Mutating a minibinder against TDP-4-oxo-6-deoxy-alpha-D-glucose-3,4-oxoisomerase from Methylobacterium

Target sequence: MQLIRGVEILNYRTHVDDRGKLAAFDEFDNIPFPPRRVFFLKVDDPDRTRGGHANSCDEFIMPLSGSVLVEVDNGRECCSVHLDTRDRALWIKSGIVINLREFESNTVLLICASASYRDTRHFDHPQPHLFMADDFV

Starting binder: QTEQQRAYMYLAFLARLLKILSEVEEFEIEIELGDPEEVVEQIREIFDEFEERELSEETREEIREVREEFEEEVER

Modelled complex:
Amino acid sequence: MQLIRGVEILNYRTHVDDRGKLAAFDEFDNIPFPPRRVFFLKVDDPDRTRGGHANSCDEFIMPLSGSVLVEVDNGRECCSVHLDTRDRALWIKSGIVINLREFESNTVLLICASASYRDTRHFDHPQPHLFMADDFV
Amino acid sequence: QTEQQRAYMYLAFLARLLKILSEVEEFEIEIELGDPEEVVEQIREIFDEFEERELSEETREEIREVREEFEEEVER
């Protein structure tokens, strides 16, 4: 489900066979791109803010525990979404500025990126040409 | 595909490690995906890092247990 252009909410179905536990192995099967980097982030300070820039690669963000407010900006629209369940994740396309804030105590995030660190550029502002390029092929 | 599935399996051990680290207030752990051997080496460095921290003996024992199971899986 598209939240704004360049940002999609991914929903998982929970049924008897789905474990729903903290098993990085199972969650990786639902990532919409082949990951090149995987992050585990624990932030225990609700005043901590992370991000504030756009990347030249796609990202996948899902809470493994706790919750976080995700702010996204594609250069034309801004939106916020509260990630507080393990059956929803965000697909953030390249060129989207993200901010993470309002971390619940003991929140752990799984974040995957589609490019290596050396191949990733950071921008202080949205780069619409990056996520719009995905629309031409 | 088998190699990618193996790397994901090794990452599951890392996830188990990070889950037992309630005494650690914050962390940012990054794994660069590639050959499974490279994933294993990165995970070993992470285990080494946490084994050097001042943690409770109970947590240290849990880390050792997860690490032992991880290394057994690597040797398969």
């Amino acid at each position: 489900m598209q939240l704004i252009r360049g940002v999609e909410i991914l929903n998982y179905r929970t049924h008897v066979d789905d474990r729903g536990k903290l098993a990085a192995f199972d969650e990786f099967d639902n990532i919409p791109f082949p990951p090149r980097r995987v992050f585990f982030l624990k932030v225990d300070d609700p005043d901590r803010t992370r991000g504030g820039h756009a990347n030249s690669c796609d990202e996948f963000i899902m809470p493994l525990s706790g919750s976080v407010l995700v702010e996204v900006d594609n250069g034309r629209e801004c939106c916020s979404v509260h990630l507080d369940t393990r059956d929803r994740a965000l697909w953030i396309k390249s060129g989207i500025v993200i901010n993470l804030r309002e971390f619940e105590s003991n929140t752990v995030l799984l974040i995957c990126a589609s490019a290596s660190y050396r191949d990733t550029r950071h921008f202080d502002h949205p780069q619409p040409h990056l996520f719009m390029a995905d629309d031409f092929v | 595909q088998t190699e990618q599935q193996r790397a994901y399996m090794y990452l599951a051990f890392l996830a188990r490690l990070l889950k037992i680290l309630s005494e650690v207030e914050e962390f940012e752990i990054e794994i660069e995906l590639g050959d499974p051997e490279e994933v294993v080496e990165q995970i070993r460095e992470i285990f080494d890092e946490f084994e050097e921290r001042e943690l409770s003996e109970e947590t240290r024992e849990e880390i050792r247990e997860v690490r032992e199971e991880f290394e057994e899986e690597v040797e398969r």

All structures and binding outcomes here come from computational prediction, with nothing measured.

1. The first mutant changes the binder's K to G at position 19 and E to D at position 26. Helical K19 rests against target L22, and loop residue E26 forms a salt bridge with target R48. For this binder, the pair is predicted to be binding-neutral. G19 only grazes the target, and D26 hydrogen-bonds to the backbone of target D44, so neither original contact seems essential.

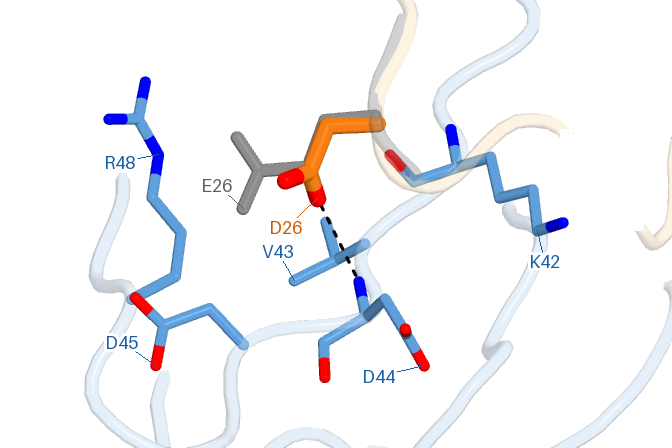
E to D at position 26 beside target D44 and R48, with the old side chain gray, the new one orange and target residues blue. Only one of the repeated predictions is pictured each time, with dashes for its possible hydrogen bonds; the discussion ignores those that don't recur across predictions.

2. E to D at position 26 returns, with E to D at position 32. E26 pairs with target R48, while strand residue E32 lies against target R37 and S116. This mutant's predicted binding underperforms the incumbent, still the starting design. D26 bridges to target K42 but sits near negatively charged D44, and the shorter D32 hardly reaches the target. Since D26 was tolerated before, position 32 is the likelier cause.

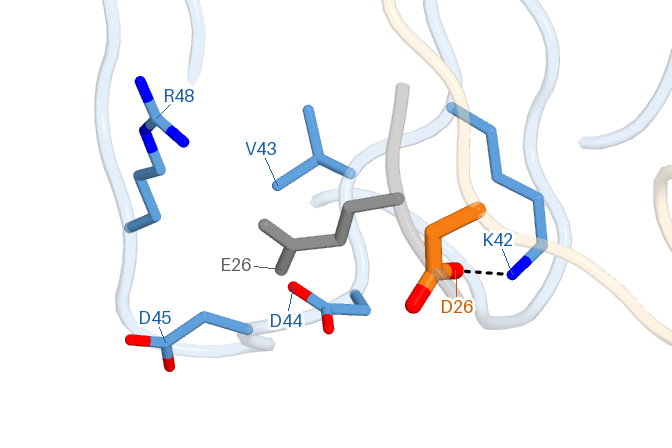
E to D at position 26, with target K42, D44 and R48.

3. F to D at position 27 accompanies E to D at position 32. Strand residue F27 contacts target F40, L41 and K42, and E32 touches target R37 and S116. The prediction is a far worse binder. D27 retains only the backbone hydrogen bonding with K42, and D32 again makes little contact. Putting a charge in place of a ring beside a hydrophobic surface probably deepens the loss.

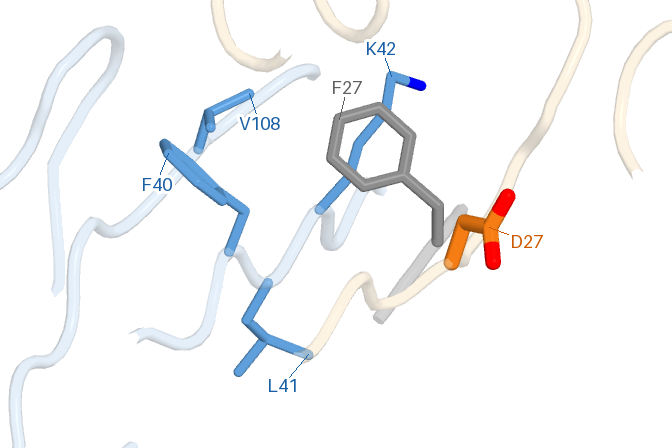
F to D at position 27, with target F40, L41 and K42.

4. Next come F to V at position 27 and E to D at position 30. F27 lies across target F40 to K42, while E30 bridges to target R37 and touches F39. The mutant is expected to bind about as tightly as the incumbent. V27 keeps its backbone bonding and contact with K42, and D30 keeps both partners. Valine's hydrophobicity and preference for strands may let it stand in for the ring.

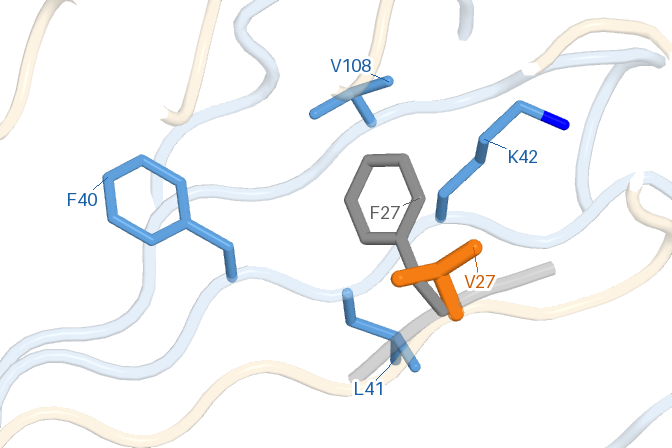
F to V at position 27, with target F40, L41 and K42.

5. This mutant combines L to Y at position 21 with F to W at position 27. Loop residue L21 just brushes target K42, whereas F27 engages target F40, L41 and K42. Together the mutations are predicted to hinder binding severely. Y21 and W27 keep essentially the same partners, so the contacts don't explain it. The extra bulk may fit poorly.

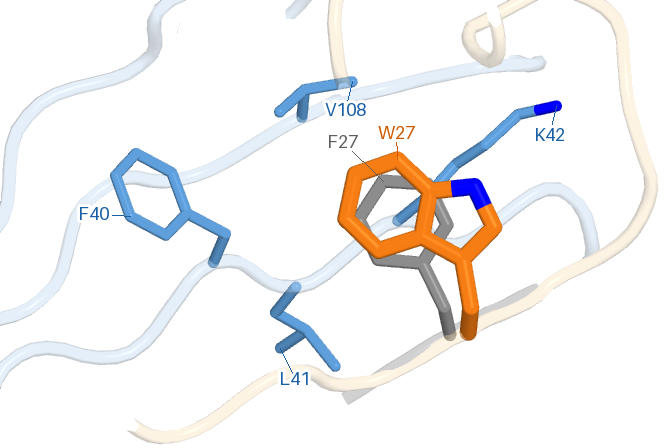
F to W at position 27, with target F40, L41 and K42.

6. Here we have K to E at position 19 and E to M at position 28. K19 touches target L22, and strand residue E28 contacts target L41 and bridges to R50. Modelled binding parallels the incumbent. E19 leans on target K21, while M28 keeps L41 without the salt bridge. That bridge looks dispensable, perhaps because a nonpolar side chain suits the neighboring leucine.

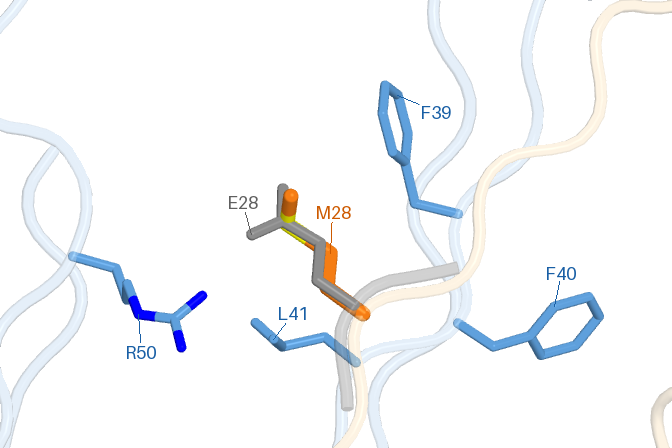
E to M at position 28, with target L41 and R50.

7. L to H at position 21 is paired with E to Q at position 32. L21 skims target K42, and E32 meets target R37 and S116. The prediction is a worse binder. H21 gains contact and a backbone hydrogen bond with K42, while Q32 touches only R37. Losing an acid near target arginines could hurt, as could replacing the leucine.

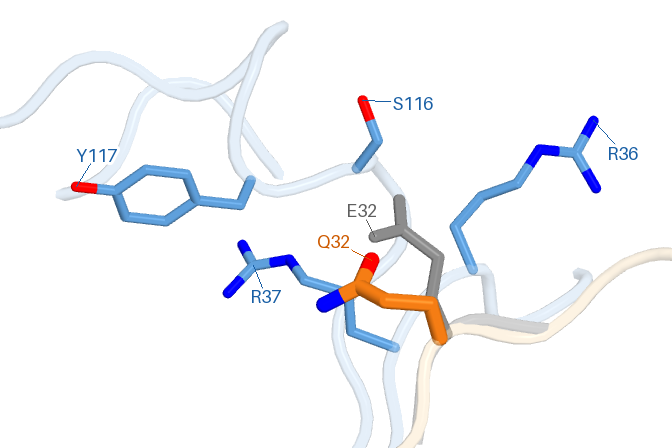
E to Q at position 32, with target R36, R37 and S116.

8. Now take M to F at position 9 and L to Q at position 21. Helical M9 has no consistent target contact, and L21 has little. This mutant is expected to bind less tightly than the incumbent. F9 and Q21 are just as detached, leaving no clear explanation at the interface. Every position 21 mutant has fared worse, so leucine may support the binder's own loop, though it is never changed alone.

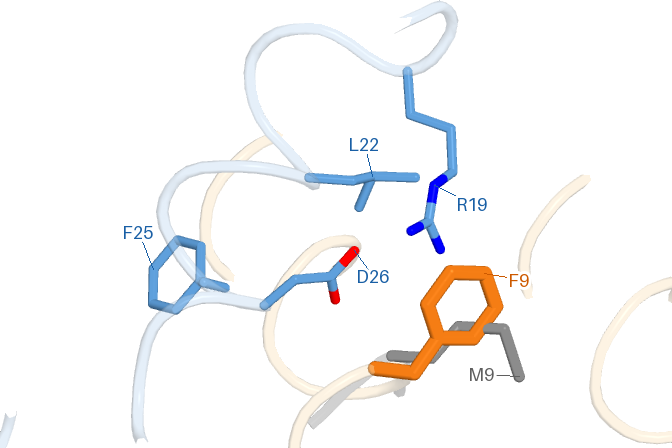
M to F at position 9, with target L22 and F25.

9. The mutations are L to V at position 11 and E to R at position 25. Helical L11 sits against target F28, and loop residue E25 grazes target K42 and D44. The pair is predicted to help binding, and this mutant becomes the incumbent. V11 touches both F28 and F40, while R25 forms a salt bridge with D44. Better hydrophobic fit and complementary charge are both plausible contributors. Binder K19 also shifts to target L64, and binder E32 now bridges to target R36.

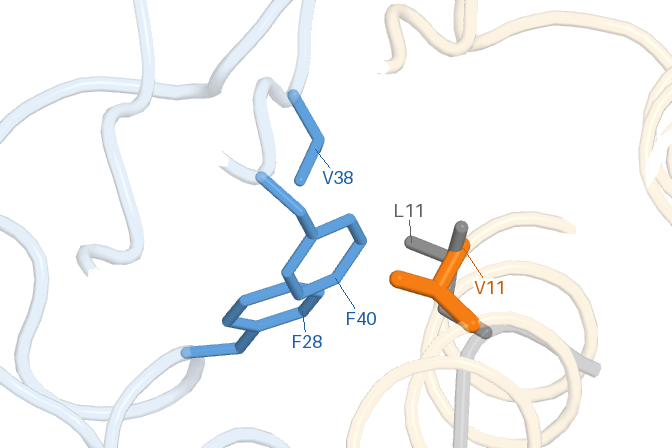
L to V at position 11, with target F28, V38 and F40.

10. On that background come K to V at position 19 and V to Y at position 24. K19 touches target L64, and loop residue V24 has a backbone hydrogen bond with target K42. Predicted binding matches the incumbent. V19 keeps L64, Y24 makes no lasting contact, and binder R25 loses its salt bridge. Binder S22 picks up a backbone hydrogen bond with K42, which may compensate.

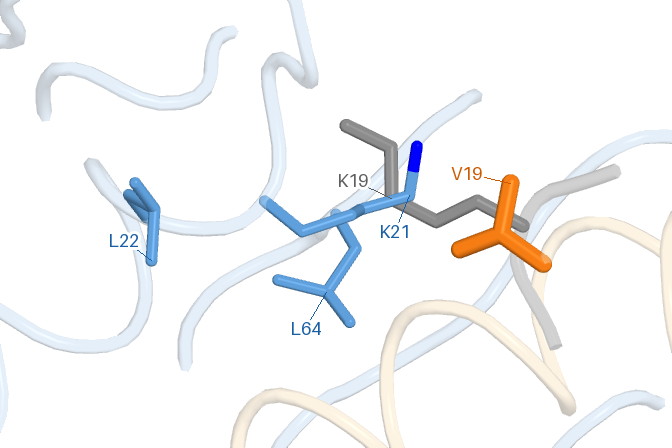
K to V at position 19, with target L22 and L64.

11. E to D at position 28 joins E to N at position 32. E28 contacts target L41 and bridges to R50, while E32 bridges to target R36. Computationally, this is probably a neutral change. D28 preserves both interactions, but N32 scarcely touches the arginines. Evidently neither charge nor length is strictly required at position 32 on this background.

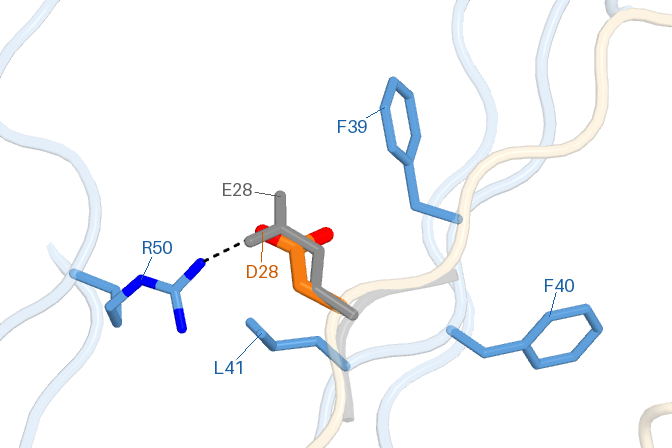
E to D at position 28, with target L41 and R50.

12. This mutant carries L to W at position 18 and E to H at position 32. Helical L18 rests on target F40, and E32 pairs with target R36. It is expected to bind less tightly than the incumbent. W18 leaves F40 for target L64, S65 and V108, and H32 lies against R37. Binder F27 also loses contact with target L41 and V108, suggesting that the large tryptophan disturbs the hydrophobic cluster.

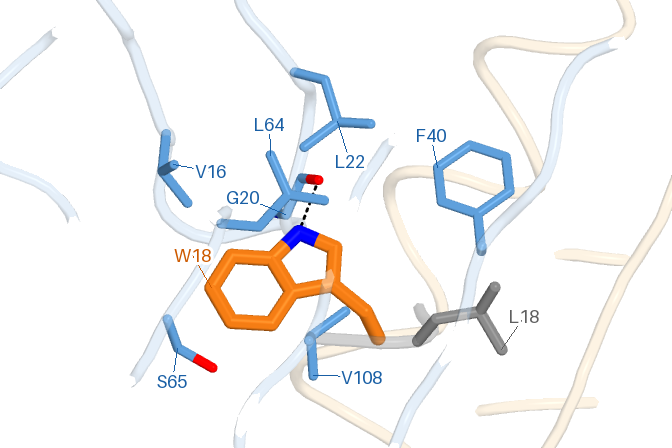
L to W at position 18, with target F40, L64, S65 and V108.

13. Next are Y to L at position 8 and E to L at position 28. Helical Y8 contacts target F25, F28 and P35, while E28 has target L41 and R50. The pair is predicted to help binding, and both leucines join V11 and R25 in the new incumbent. L8 keeps F28 and P35, L28 trades the salt bridge for contact with target F39 alongside L41, and binder Q4 hydrogen-bonds to P35's backbone. Nonpolar packing may be responsible, but methionine at 28 brought no gain, and neither leucine is tested alone.

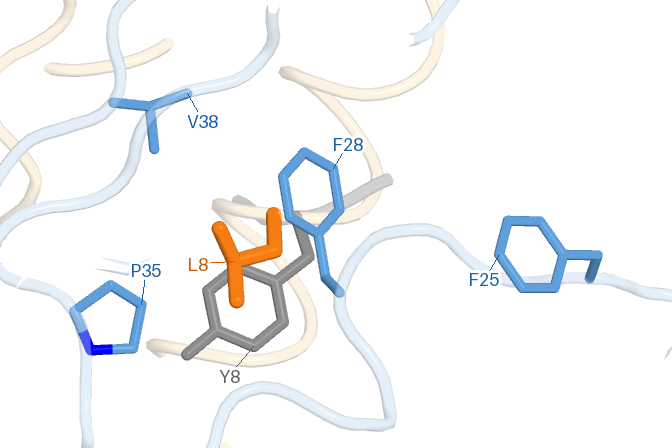
Y to L at position 8, with target F25, F28 and P35.

14. R to P at position 25 comes with E to D at position 30. R25 bridges to target D44, and E30 engages target R37 and F39. Modelled binding falls short of the incumbent. P25 makes only glancing contact, while D30 retains its partners. Since D30 was tolerated earlier, proline is the likelier cause, removing the charge pair and constraining the loop.

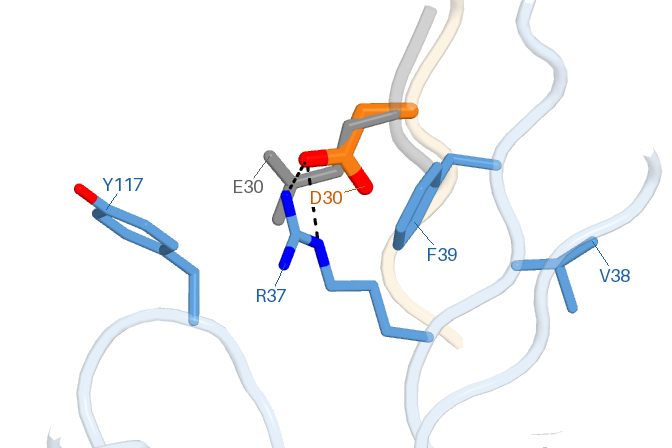
E to D at position 30, with target R37 and F39.

15. Here the mutations are V to Y at position 11 and E to K at position 26. V11 touches target F28 and F40, while E26 lies against target V43 and the like-charged D44. The prediction is a far worse binder. K26 keeps those neighbors, but Y11 swaps F28 for V38, and binder Q4 and L8 lose target P35. Tyrosine may displace the helix, although the charge reversal could also contribute.

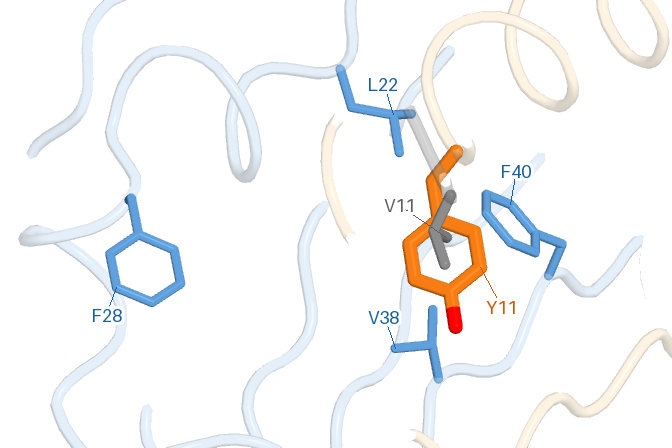
V to Y at position 11, with target F28, V38 and F40.

16. This mutant has F to H at position 27 and L to F at position 33. F27 contacts target F40, L41, K42 and V108, and loop residue L33 meets target P35, R36 and V38. It is expected to bind far less tightly than the incumbent. F33 keeps the same partners, whereas H27 retains only backbone bonding with K42. As with aspartate, a polar replacement at 27 probably sacrifices useful hydrophobic contact.

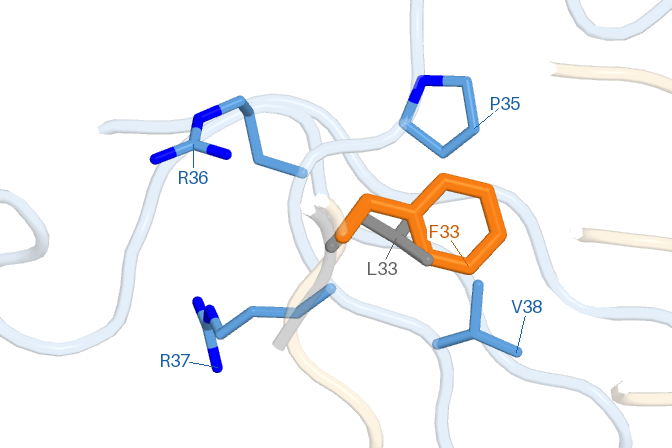
L to F at position 33, with target P35, R36 and V38.

The best design overall is mutant 13, carrying L8, V11, R25 and L28. It has a confidently modelled interface and is predicted to bind better than the start.

Final binder: QTEQQRALMYVAFLARLLKILSEVREFLIEIELGDPEEVVEQIREIFDEFEERELSEETREEIREVREEFEEEVER

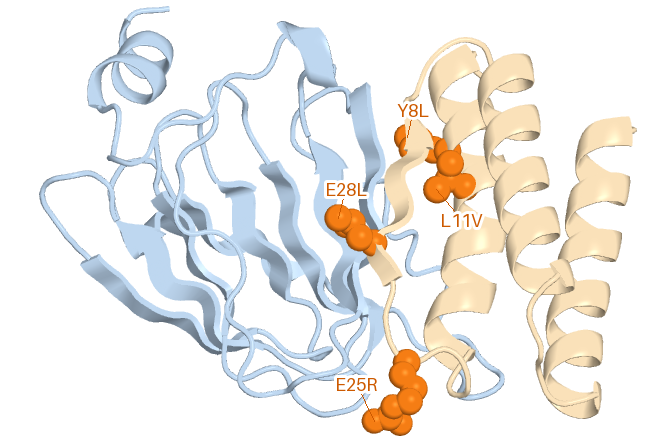
The final complex, with the target pale blue, the binder pale orange and side chains that differ from the start as orange spheres.

For this target, the predictions favor a strand pairing joined to a hydrophobic helix face. Binder positions 27, 29, 31 and 33 hydrogen-bond through their backbones to target K42, F40, V38 and R36. On the helix, L8 and V11 cover target F28, and V11, L14, A15 and L18 gather around target F40.

The favored side chains are phenylalanine or valine at 27, leucine at 28 beside target F39 and L41, arginine at 25 facing target D44, and an acid at 30 facing target R37. Position 19 is permissive, while L21 and E32 are safest retained.

The predictions disfavor aspartate, histidine or tryptophan at 27, large aromatics at 11 and 18, and proline at 25. All mutations come in pairs, so these individual preferences remain inferences.